Designing an antibody Fv against a Gordonia malaquae RelE/ParE family toxin

The starting design is an antibody Fv that sits on a largely helical face of a type II toxin-antitoxin system RelE/ParE family toxin from Gordonia malaquae. All structures and outcomes here are model predictions, and experiments might show something different.

Target: MDPGDWQIVLSDEVDRWWGTLSPADTDRARVAINRLRTLGPRLRMPHSRQLSHSLWELRFRCDNAHQRINYTIDADRRIVTLTRFRKQRNNERNEVRRAQGALTRFQEGEHR

Starting design: VH: EVQLQQSGPELVQPGASVKISCKTSGYTFTYAFMHWVKQSHGKSLEWIGGILPLNGRTSYKQSFKDKATLTVDKSSSTAYMELNSLTSEDSAVYYCATLPESYWGQGTLVTVSA VL: DILLTQSPAILSVSPGERVSFSCRASQSKDVIGHWFQQRINGSPRLLIEYTDELASGIPSRFSGSGSGTDFTLTINSVESEDIADYYCQQSESSRYTFGSGTKLEIK

Here is the predicted structure of the unmutated complex.
Amino acid sequence: MDPGDWQIVLSDEVDRWWGTLSPADTDRARVAINRLRTLGPRLRMPHSRQLSHSLWELRFRCDNAHQRINYTIDADRRIVTLTRFRKQRNNERNEVRRAQGALTRFQEGEHR
Amino acid sequence: EVQLQQSGPELVQPGASVKISCKTSGYTFTYAFMHWVKQSHGKSLEWIGGILPLNGRTSYKQSFKDKATLTVDKSSSTAYMELNSLTSEDSAVYYCATLPESYWGQGTLVTVSA
Amino acid sequence: DILLTQSPAILSVSPGERVSFSCRASQSKDVIGHWFQQRINGSPRLLIEYTDELASGIPSRFSGSGSGTDFTLTINSVESEDIADYYCQQSESSRYTFGSGTKLEIK
Repeated sequence: MDPGDWQIVLSDEVDRWWGTLSPADTDRARVAINRLRTLGPRLRMPHSRQLSHSLWELRFRCDNAHQRINYTIDADRRIVTLTRFRKQRNNERNEVRRAQGALTRFQEGEHR
Repeated sequence: EVQLQQSGPELVQPGASVKISCKTSGYTFTYAFMHWVKQSHGKSLEWIGGILPLNGRTSYKQSFKDKATLTVDKSSSTAYMELNSLTSEDSAVYYCATLPESYWGQGTLVTVSA
Repeated sequence: DILLTQSPAILSVSPGERVSFSCRASQSKDVIGHWFQQRINGSPRLLIEYTDELASGIPSRFSGSGSGTDFTLTINSVESEDIADYYCQQSESSRYTFGSGTKLEIK
């Protein structure tokens, strides 16, 4: 493990989606995740956007679409992914709401 | 530092099988396709296929579907390619690689003696 | 499978000359091309990814261009270390393809 790199944890949803990608799209997704691994909270637009205090959105093109992976930043240089969606004209509000719900469930599990 | 270390050269008889290993380090093995490439002496590179360690899903060039079998061992971060029913046409250097990020093994020479 | 045709098979140039390598895909004008260099006894090395993006650590004398089915690798001023075989590669589908290669020689 390289000092200074962030640990990226893929949720079950992101993991399952990852397994469906073609070889080429897997490589595109890896590039996006590697940016996040290297820069962590320093990653900015166009590659990442902060949606709230504890919720971020990783942005990249893959599988012939604009992809979004929502994540939170946790202790010990750990970044936890939550949800993934393909950006469409009118789905962002609902997907952000879904990501917030996943964040809440993650945070509740951390206090156990 | 990323490393792909392949097993050593193989000298084999026609009809035999060979299994080449590719031990990896320095990157997240599970989420990257591992590709295999053949290069016959003095000839172009030929993609054989790839495997995603996450779930074992494979993709093969049609001409290699009955020749090569790709597997992985996630616990050792090692990929394998088995070539069966070897003929002189299979004599080549075989590479493992993460494409297009361009981490390549050093190559494994397979020589099928008549 | 997508066939990649490289031309010419051999380029013979003098140091300092500009040289271009051509690669044509047999189908789909949205094919994404990559370029690799292979020196004698070496493993392939990525030069250009995604048609025109210079790979990390590659000198700026290398550049790529293309659209649709046609891709070009250019060395603006050839150096002796550039003696190698050059391959294009496509990654649009779940099956990858390499071109036949072009050998660069120094006269």

Residues are numbered sequentially along each chain. Binder residues are marked heavy-chain or light-chain; all others belong to the target.

Heavy-chain Y31 lies against L10, D15 and W18, while heavy-chain N55 and R57 hydrogen-bond to the backbone around G19. Heavy-chain F33 and light-chain Y96 meet P23, heavy-chain E101 pairs with R30, and light-chain Y50 rests on R28. Each candidate is made from and compared with the reference, the best design so far.

1. Problem: Are heavy-chain F33W (CDR-H1) and light-chain S93K (CDR-L3) expected to enhance or reduce affinity? Solution: They are expected to enhance it, and this candidate becomes the reference. The tryptophan keeps the phenylalanine's contacts with P23 and T26, reaches S22 and hydrogen-bonds to T26, as its ring NH allows. The lysine only grazes A24, where serine had no steady contact. The tryptophan looks the likelier contributor, but neither mutation is tested alone.

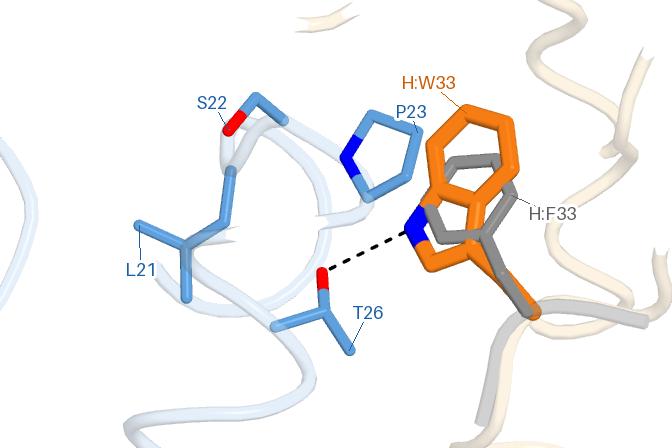
Heavy-chain F33W beside S22, P23 and T26, with the old side chain gray, the new one orange and target residues blue. Here and below, any dashes link polar atoms that lie close in one sampled model; a bond that most other predictions lack is treated as absent in the text.

2. Problem: Is the candidate with light-chain K29E and I32A (both CDR-L1) expected to bind less well than the reference? Solution: No, it is predicted to bind better, and both mutations carry forward. Light-chain position 29 has no steady contact before or after, and the alanine gives up a slight touch on R28. Light-chain K93 gains a backbone hydrogen bond to A24, but the mutated residues' own contacts do not explain the improvement.

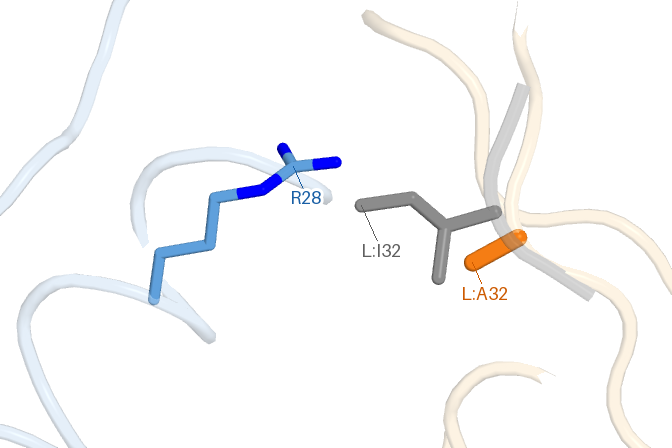
Light-chain I32A near R28.

3. Problem: Are light-chain K93L and Y96P (both CDR-L3) predicted to be deleterious to binding? Solution: Yes, severely so, and the reference stays. In the reference, the lysine forms salt bridges with D25 and D63, which leucine cannot make. Proline loses the tyrosine's packing and hydrogen bonds at P23 and A24. Either loss could account for the drop.

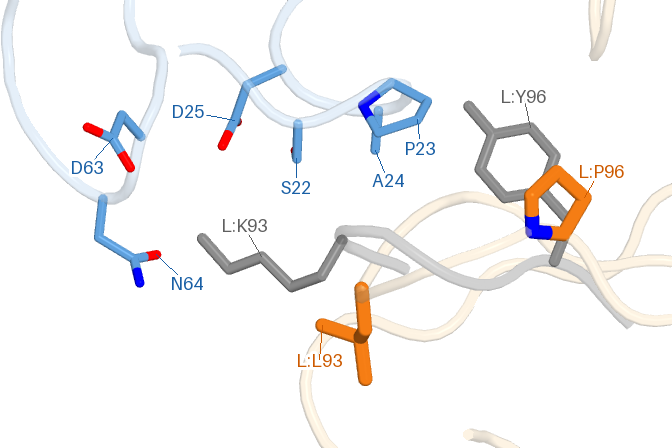
Light-chain K93L and Y96P near P23, A24, D25 and D63.

4. Problem: With heavy-chain Y27R and A32D (both CDR-H1), would the Fv lose grip on the target? Solution: No, its predicted grip tightens, giving a new reference. The aspartate keeps alanine's contact with R30 and adds a salt bridge. The arginine replaces a tyrosine with no steady contact and brings a like charge near R30, so the salt bridge is the more plausible source of the gain.

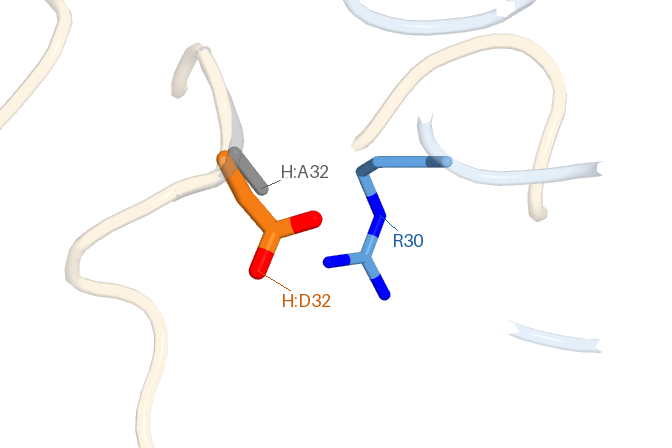
Heavy-chain A32D beside R30.

5. Problem: Is heavy-chain P100I (CDR-H3) expected to enhance or reduce affinity? Solution: It is expected to enhance it, and it joins the reference. Both side chains lie against D27, but heavy-chain E101 now hydrogen-bonds to N34 and heavy-chain W33 regains contact with S22. Removing proline's backbone constraint may let the loop settle better.

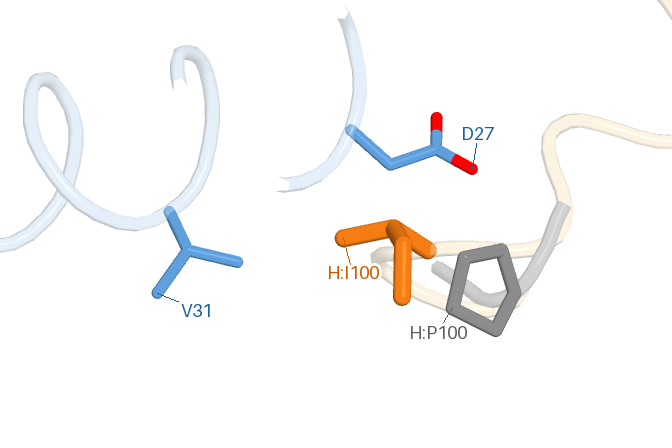
Heavy-chain P100I near D27 and V31.

6. Problem: Is the candidate with heavy-chain L52F and L54Y (both CDR-H2) expected to bind less well than the reference? Solution: Yes, it is predicted to bind much less well, and neither mutation is kept. The leucines only brush the target, whereas the phenylalanine presses on W18 and G19 and the tyrosine on D15 and G19. Light-chain D30 loses its salt bridge with R61. The rings may crowd this surface, though the contacts give no clear cause.

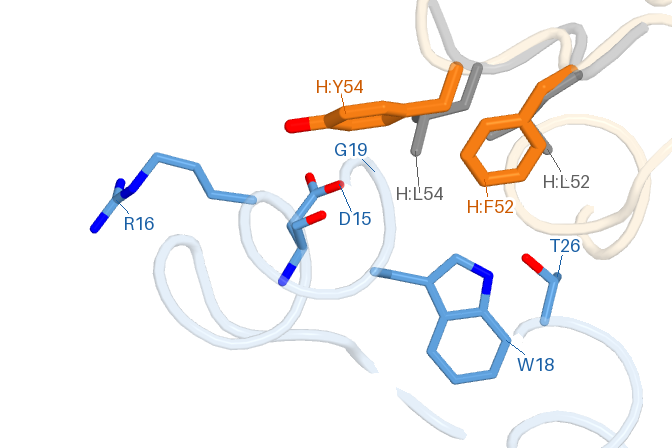
Heavy-chain L52F and L54Y near D15, W18 and G19.

7. Problem: Is light-chain S91Y (CDR-L3) predicted to be deleterious to binding? Solution: Yes, strongly, so it is dropped. Serine lightly touches A24 and R28. Tyrosine sits against A24, but light-chain K93 loses its contact with S22 and its bridge to D25, and the R61 bridge also goes. The ring probably takes too much room and displaces its neighbours.

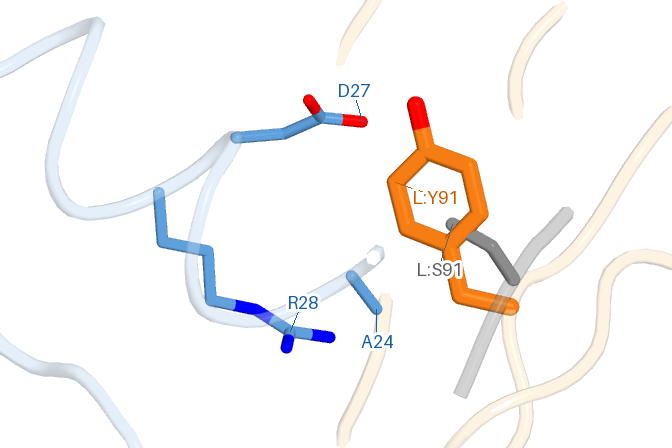
Light-chain S91Y near A24, D27 and R28.

8. Problem: With heavy-chain E101L (CDR-H3) and light-chain K93T, would the Fv lose grip? Solution: Yes, its predicted grip loosens, and the reference stays. Leucine loses the glutamate's contact with R30 and hydrogen bond to N34. Threonine merely grazes A24 and cannot pair with D25 or D63. Both mutations remove a charge that suits its surroundings, so either may be responsible.

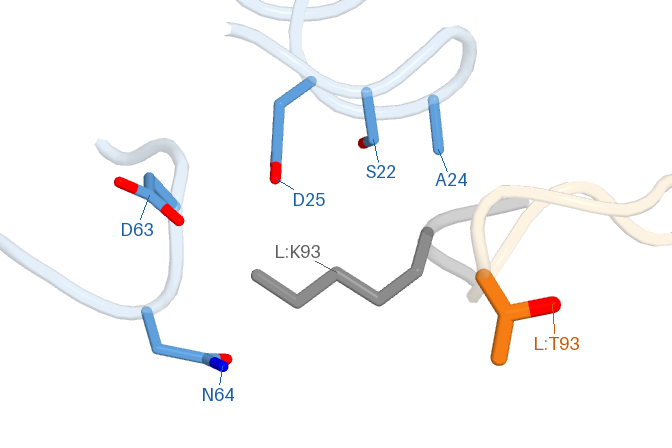
Light-chain K93T near A24, D25 and D63.

9. Problem: Are heavy-chain L54F and R57T (both CDR-H2) expected to enhance or reduce affinity? Solution: They are expected to reduce it greatly, and are discarded. The candidate cannot be placed reliably on the target, so its contacts are unknown. The arginine lies on T20 and hydrogen-bonds to the backbone of G19 and L21; threonine is probably too short to do this, and the new ring may add to the cost.

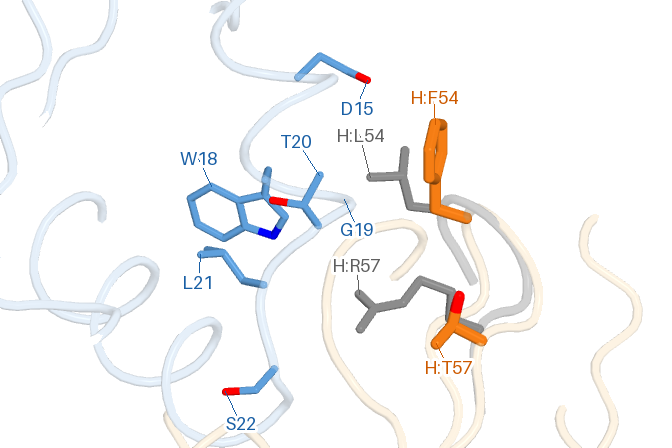
Heavy-chain L54F and R57T, laid onto the reference's pose, near W18, G19, T20 and L21.

10. Problem: Is the candidate with light-chain D30S (CDR-L1) and Y50W (CDR-L2) expected to bind less well than the reference? Solution: No, comparable binding is predicted, and the reference stays. Serine gives up the aspartate's links to R28 and R61. Tryptophan covers R28 and V31 as tyrosine does, and also reaches D27. Either both changes are mild or they offset each other.

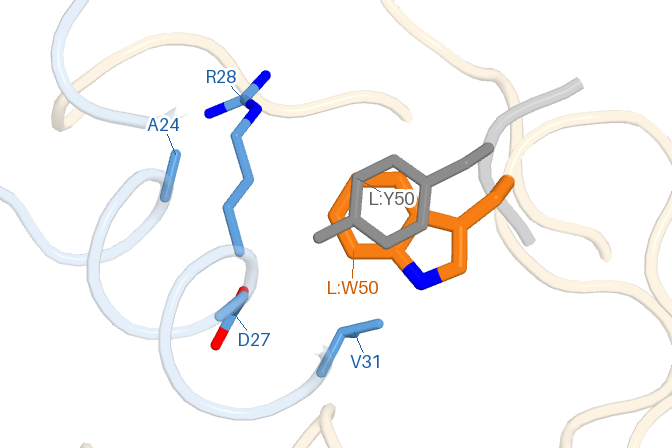
Light-chain Y50W near D27, R28 and V31.

11. Problem: Are heavy-chain Y31D (CDR-H1) and L52N predicted to be deleterious to binding? Solution: Yes, severely, and neither is kept. No trustworthy pose emerges. The tyrosine covers L10, D15 and W18 and hydrogen-bonds to D15, while aspartate would remove the ring and put a like charge near D15. That seems costlier than changing a leucine that only brushes G19.

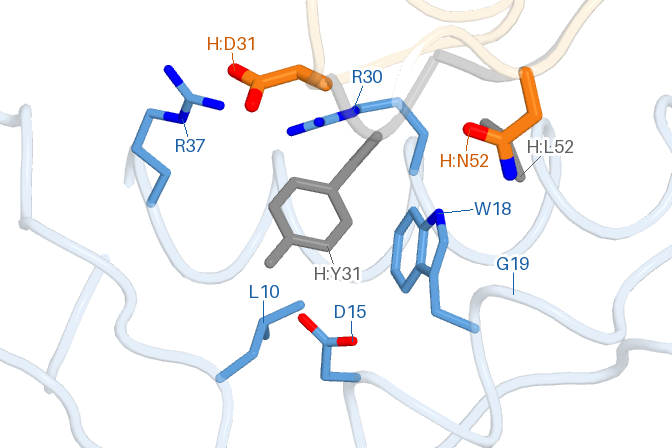
Heavy-chain Y31D and L52N, laid onto the reference's pose, near L10, D15, W18 and G19.

12. Problem: With heavy-chain Y31L and L54I, would the Fv lose grip? Solution: Yes, its predicted grip loosens greatly, and the reference stays. The pose is again uncertain. Leucine is hydrophobic but lacks tyrosine's flat ring and hydroxyl, which suggests that the patch at D15 and W18 needs more than a nonpolar group. The branched isoleucine may also contribute.

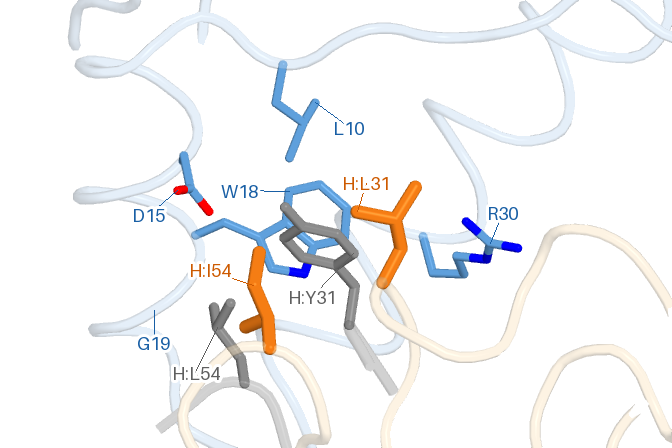
Heavy-chain Y31L and L54I near L10, D15, W18 and G19.

13. Problem: Are light-chain Y50A and Y96S expected to enhance or reduce affinity? Solution: They are expected to reduce it sharply, and are dropped. Neither small side chain holds a steady contact, so the packing on R28 and V31 disappears along with the contacts to P23, A24 and D27. The pose shifts, suggesting that one or both rings help seat the light chain.

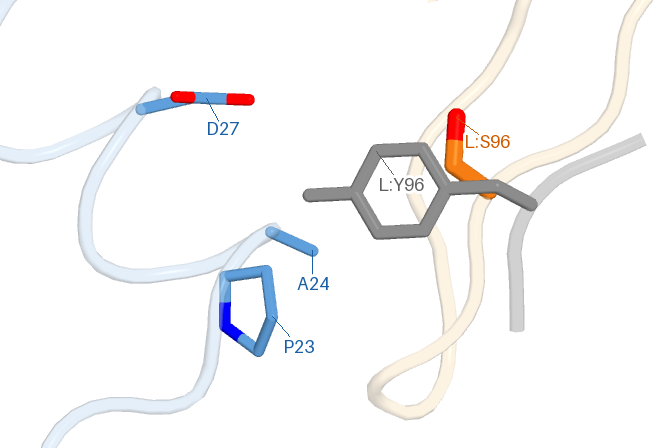
Light-chain Y96S near P23, A24 and D27.

14. Problem: Is the candidate with light-chain A32D expected to bind less well than the reference? Solution: No, similar binding is predicted, and the reference stays. Alanine only just reaches R28, whereas aspartate forms a salt bridge with it. Light-chain D30 loses its bridge to R61, so one charge pair may simply replace another.

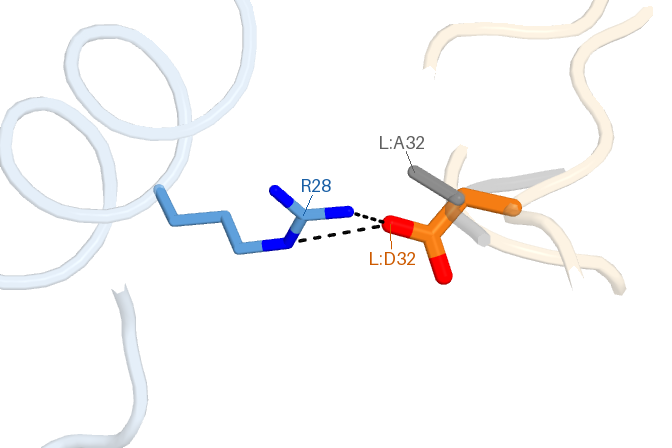
Light-chain A32D beside R28.

15. Problem: Are heavy-chain R27P and light-chain Y50S predicted to be deleterious to binding? Solution: Yes, strongly, and neither is kept. Proline removes the like charge near R30 but could distort CDR-H1. Serine loses the packing on R28 and V31, and the salt bridges to D25 and R61 also go. This fits a need for a ring at light-chain position 50, without isolating it.

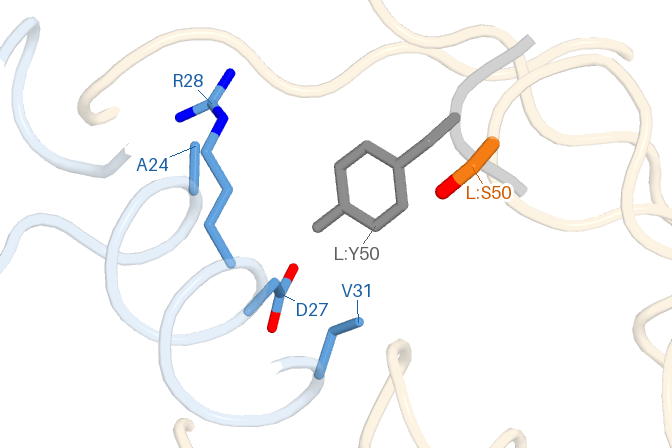
Light-chain Y50S near D27, R28 and V31.

16. Problem: With heavy-chain E101D and light-chain S91A, would the Fv lose grip? Solution: No, its predicted grip stays about the same, so the reference stays. The shorter acid no longer rests on R30 but keeps the hydrogen bond to N34. Alanine skims A24 and R28 as serine does, and light-chain E92 gains a bridge to R28. Retaining the charge and the small size probably explains the tolerance.

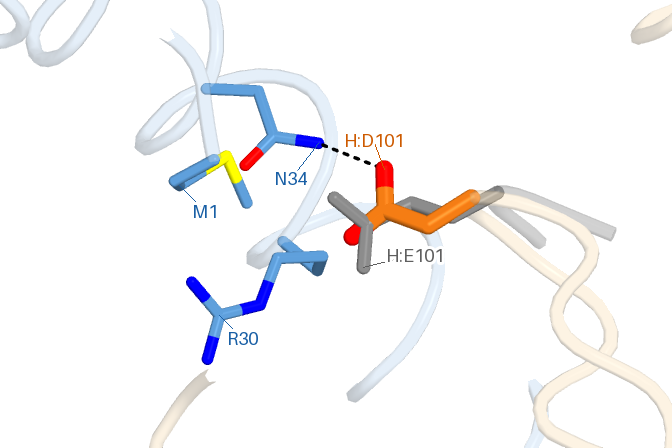
Heavy-chain E101D near R30 and N34.

17. Problem: Are light-chain S91G and Y96E expected to enhance or reduce affinity? Solution: They are expected to reduce it greatly, and are discarded. Glycine keeps only a faint touch on A24 and may loosen the loop. Glutamate hardly reaches P23, loses the tyrosine's hydrogen bonds and brings a negative charge toward D27. The lost tyrosine is the likelier cause.

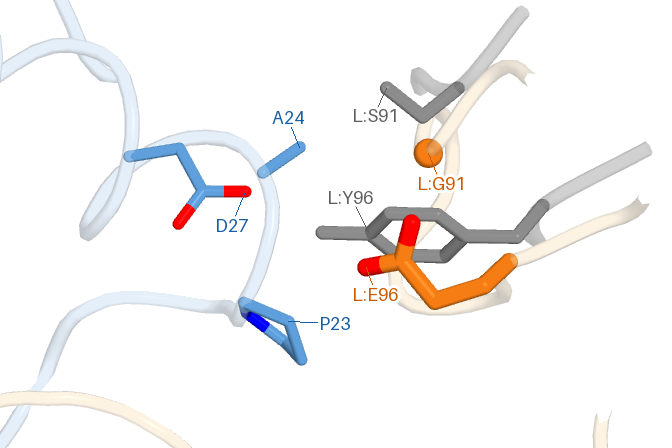
Light-chain S91G and Y96E near P23, A24 and D27.

18. Problem: Is the candidate with heavy-chain L54T and light-chain V31R (CDR-L1) expected to bind less well than the reference? Solution: Yes, it is predicted to bind less well, and the reference stays. Threonine loses the leucine's light contact with D15, W18 and G19, and arginine loses the valine's with R28. Contacts elsewhere rearrange, including loss of the R61 bridge. Repulsion from R28 is possible, but the cause is unclear.

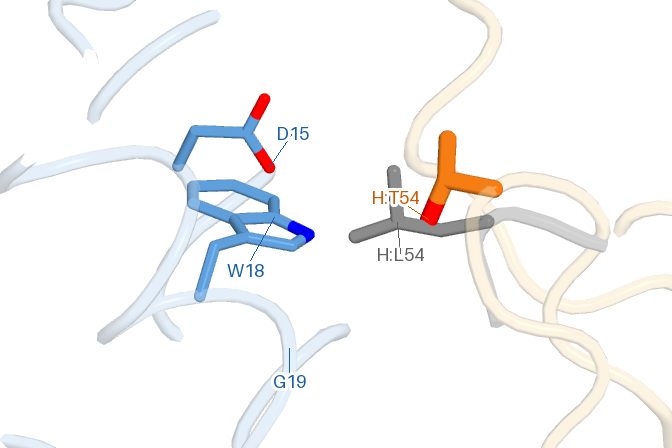
Heavy-chain L54T near D15, W18 and G19.

The best design overall is candidate 5, which has a confidently modelled interface and is predicted to bind far better than the start. It carries heavy-chain Y27R, A32D, F33W and P100I, and light-chain K29E, I32A and S93K.

Final design: VH: EVQLQQSGPELVQPGASVKISCKTSGRTFTYDWMHWVKQSHGKSLEWIGGILPLNGRTSYKQSFKDKATLTVDKSSSTAYMELNSLTSEDSAVYYCATLIESYWGQGTLVTVSA VL: DILLTQSPAILSVSPGERVSFSCRASQSEDVAGHWFQQRINGSPRLLIEYTDELASGIPSRFSGSGSGTDFTLTINSVESEDIADYYCQQSEKSRYTFGSGTKLEIK

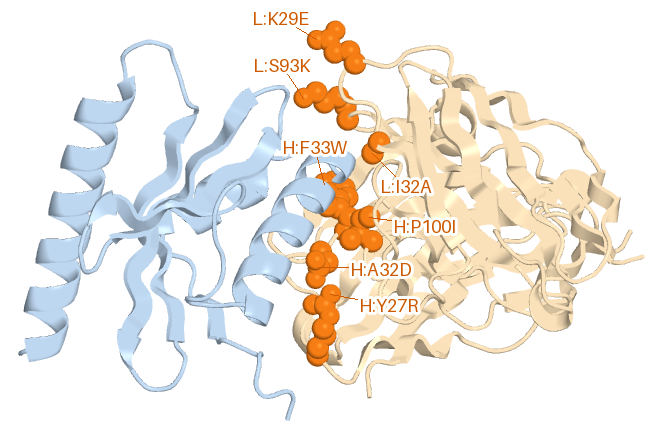
The final complex, with the target pale blue, the binder pale orange and side chains that differ from the start as orange spheres.

What does this target want? Although most of the evidence comes from paired mutations, the predictions favor aromatic side chains along its helical face: tyrosine at heavy-chain 31 for L10, D15 and W18, tryptophan at heavy-chain 33 for S22, P23 and T26, tyrosine at light-chain 96 for P23, A24 and D27, and tyrosine or tryptophan at light-chain 50 for R28 and V31.

Around these, they favor acids at heavy-chain 32 and 101 facing R30 and N34, lysine at light-chain 93 facing D25 and D63, and arginine at heavy-chain 57 to reach the backbone of G19 and L21. Isoleucine is preferred to proline at heavy-chain 100. The predictions argue against shrinking the aromatic anchors, removing those charges, replacing the leucines at heavy-chain 52 and 54 with rings, or putting bulk at light-chain 91, where serine or alanine fits.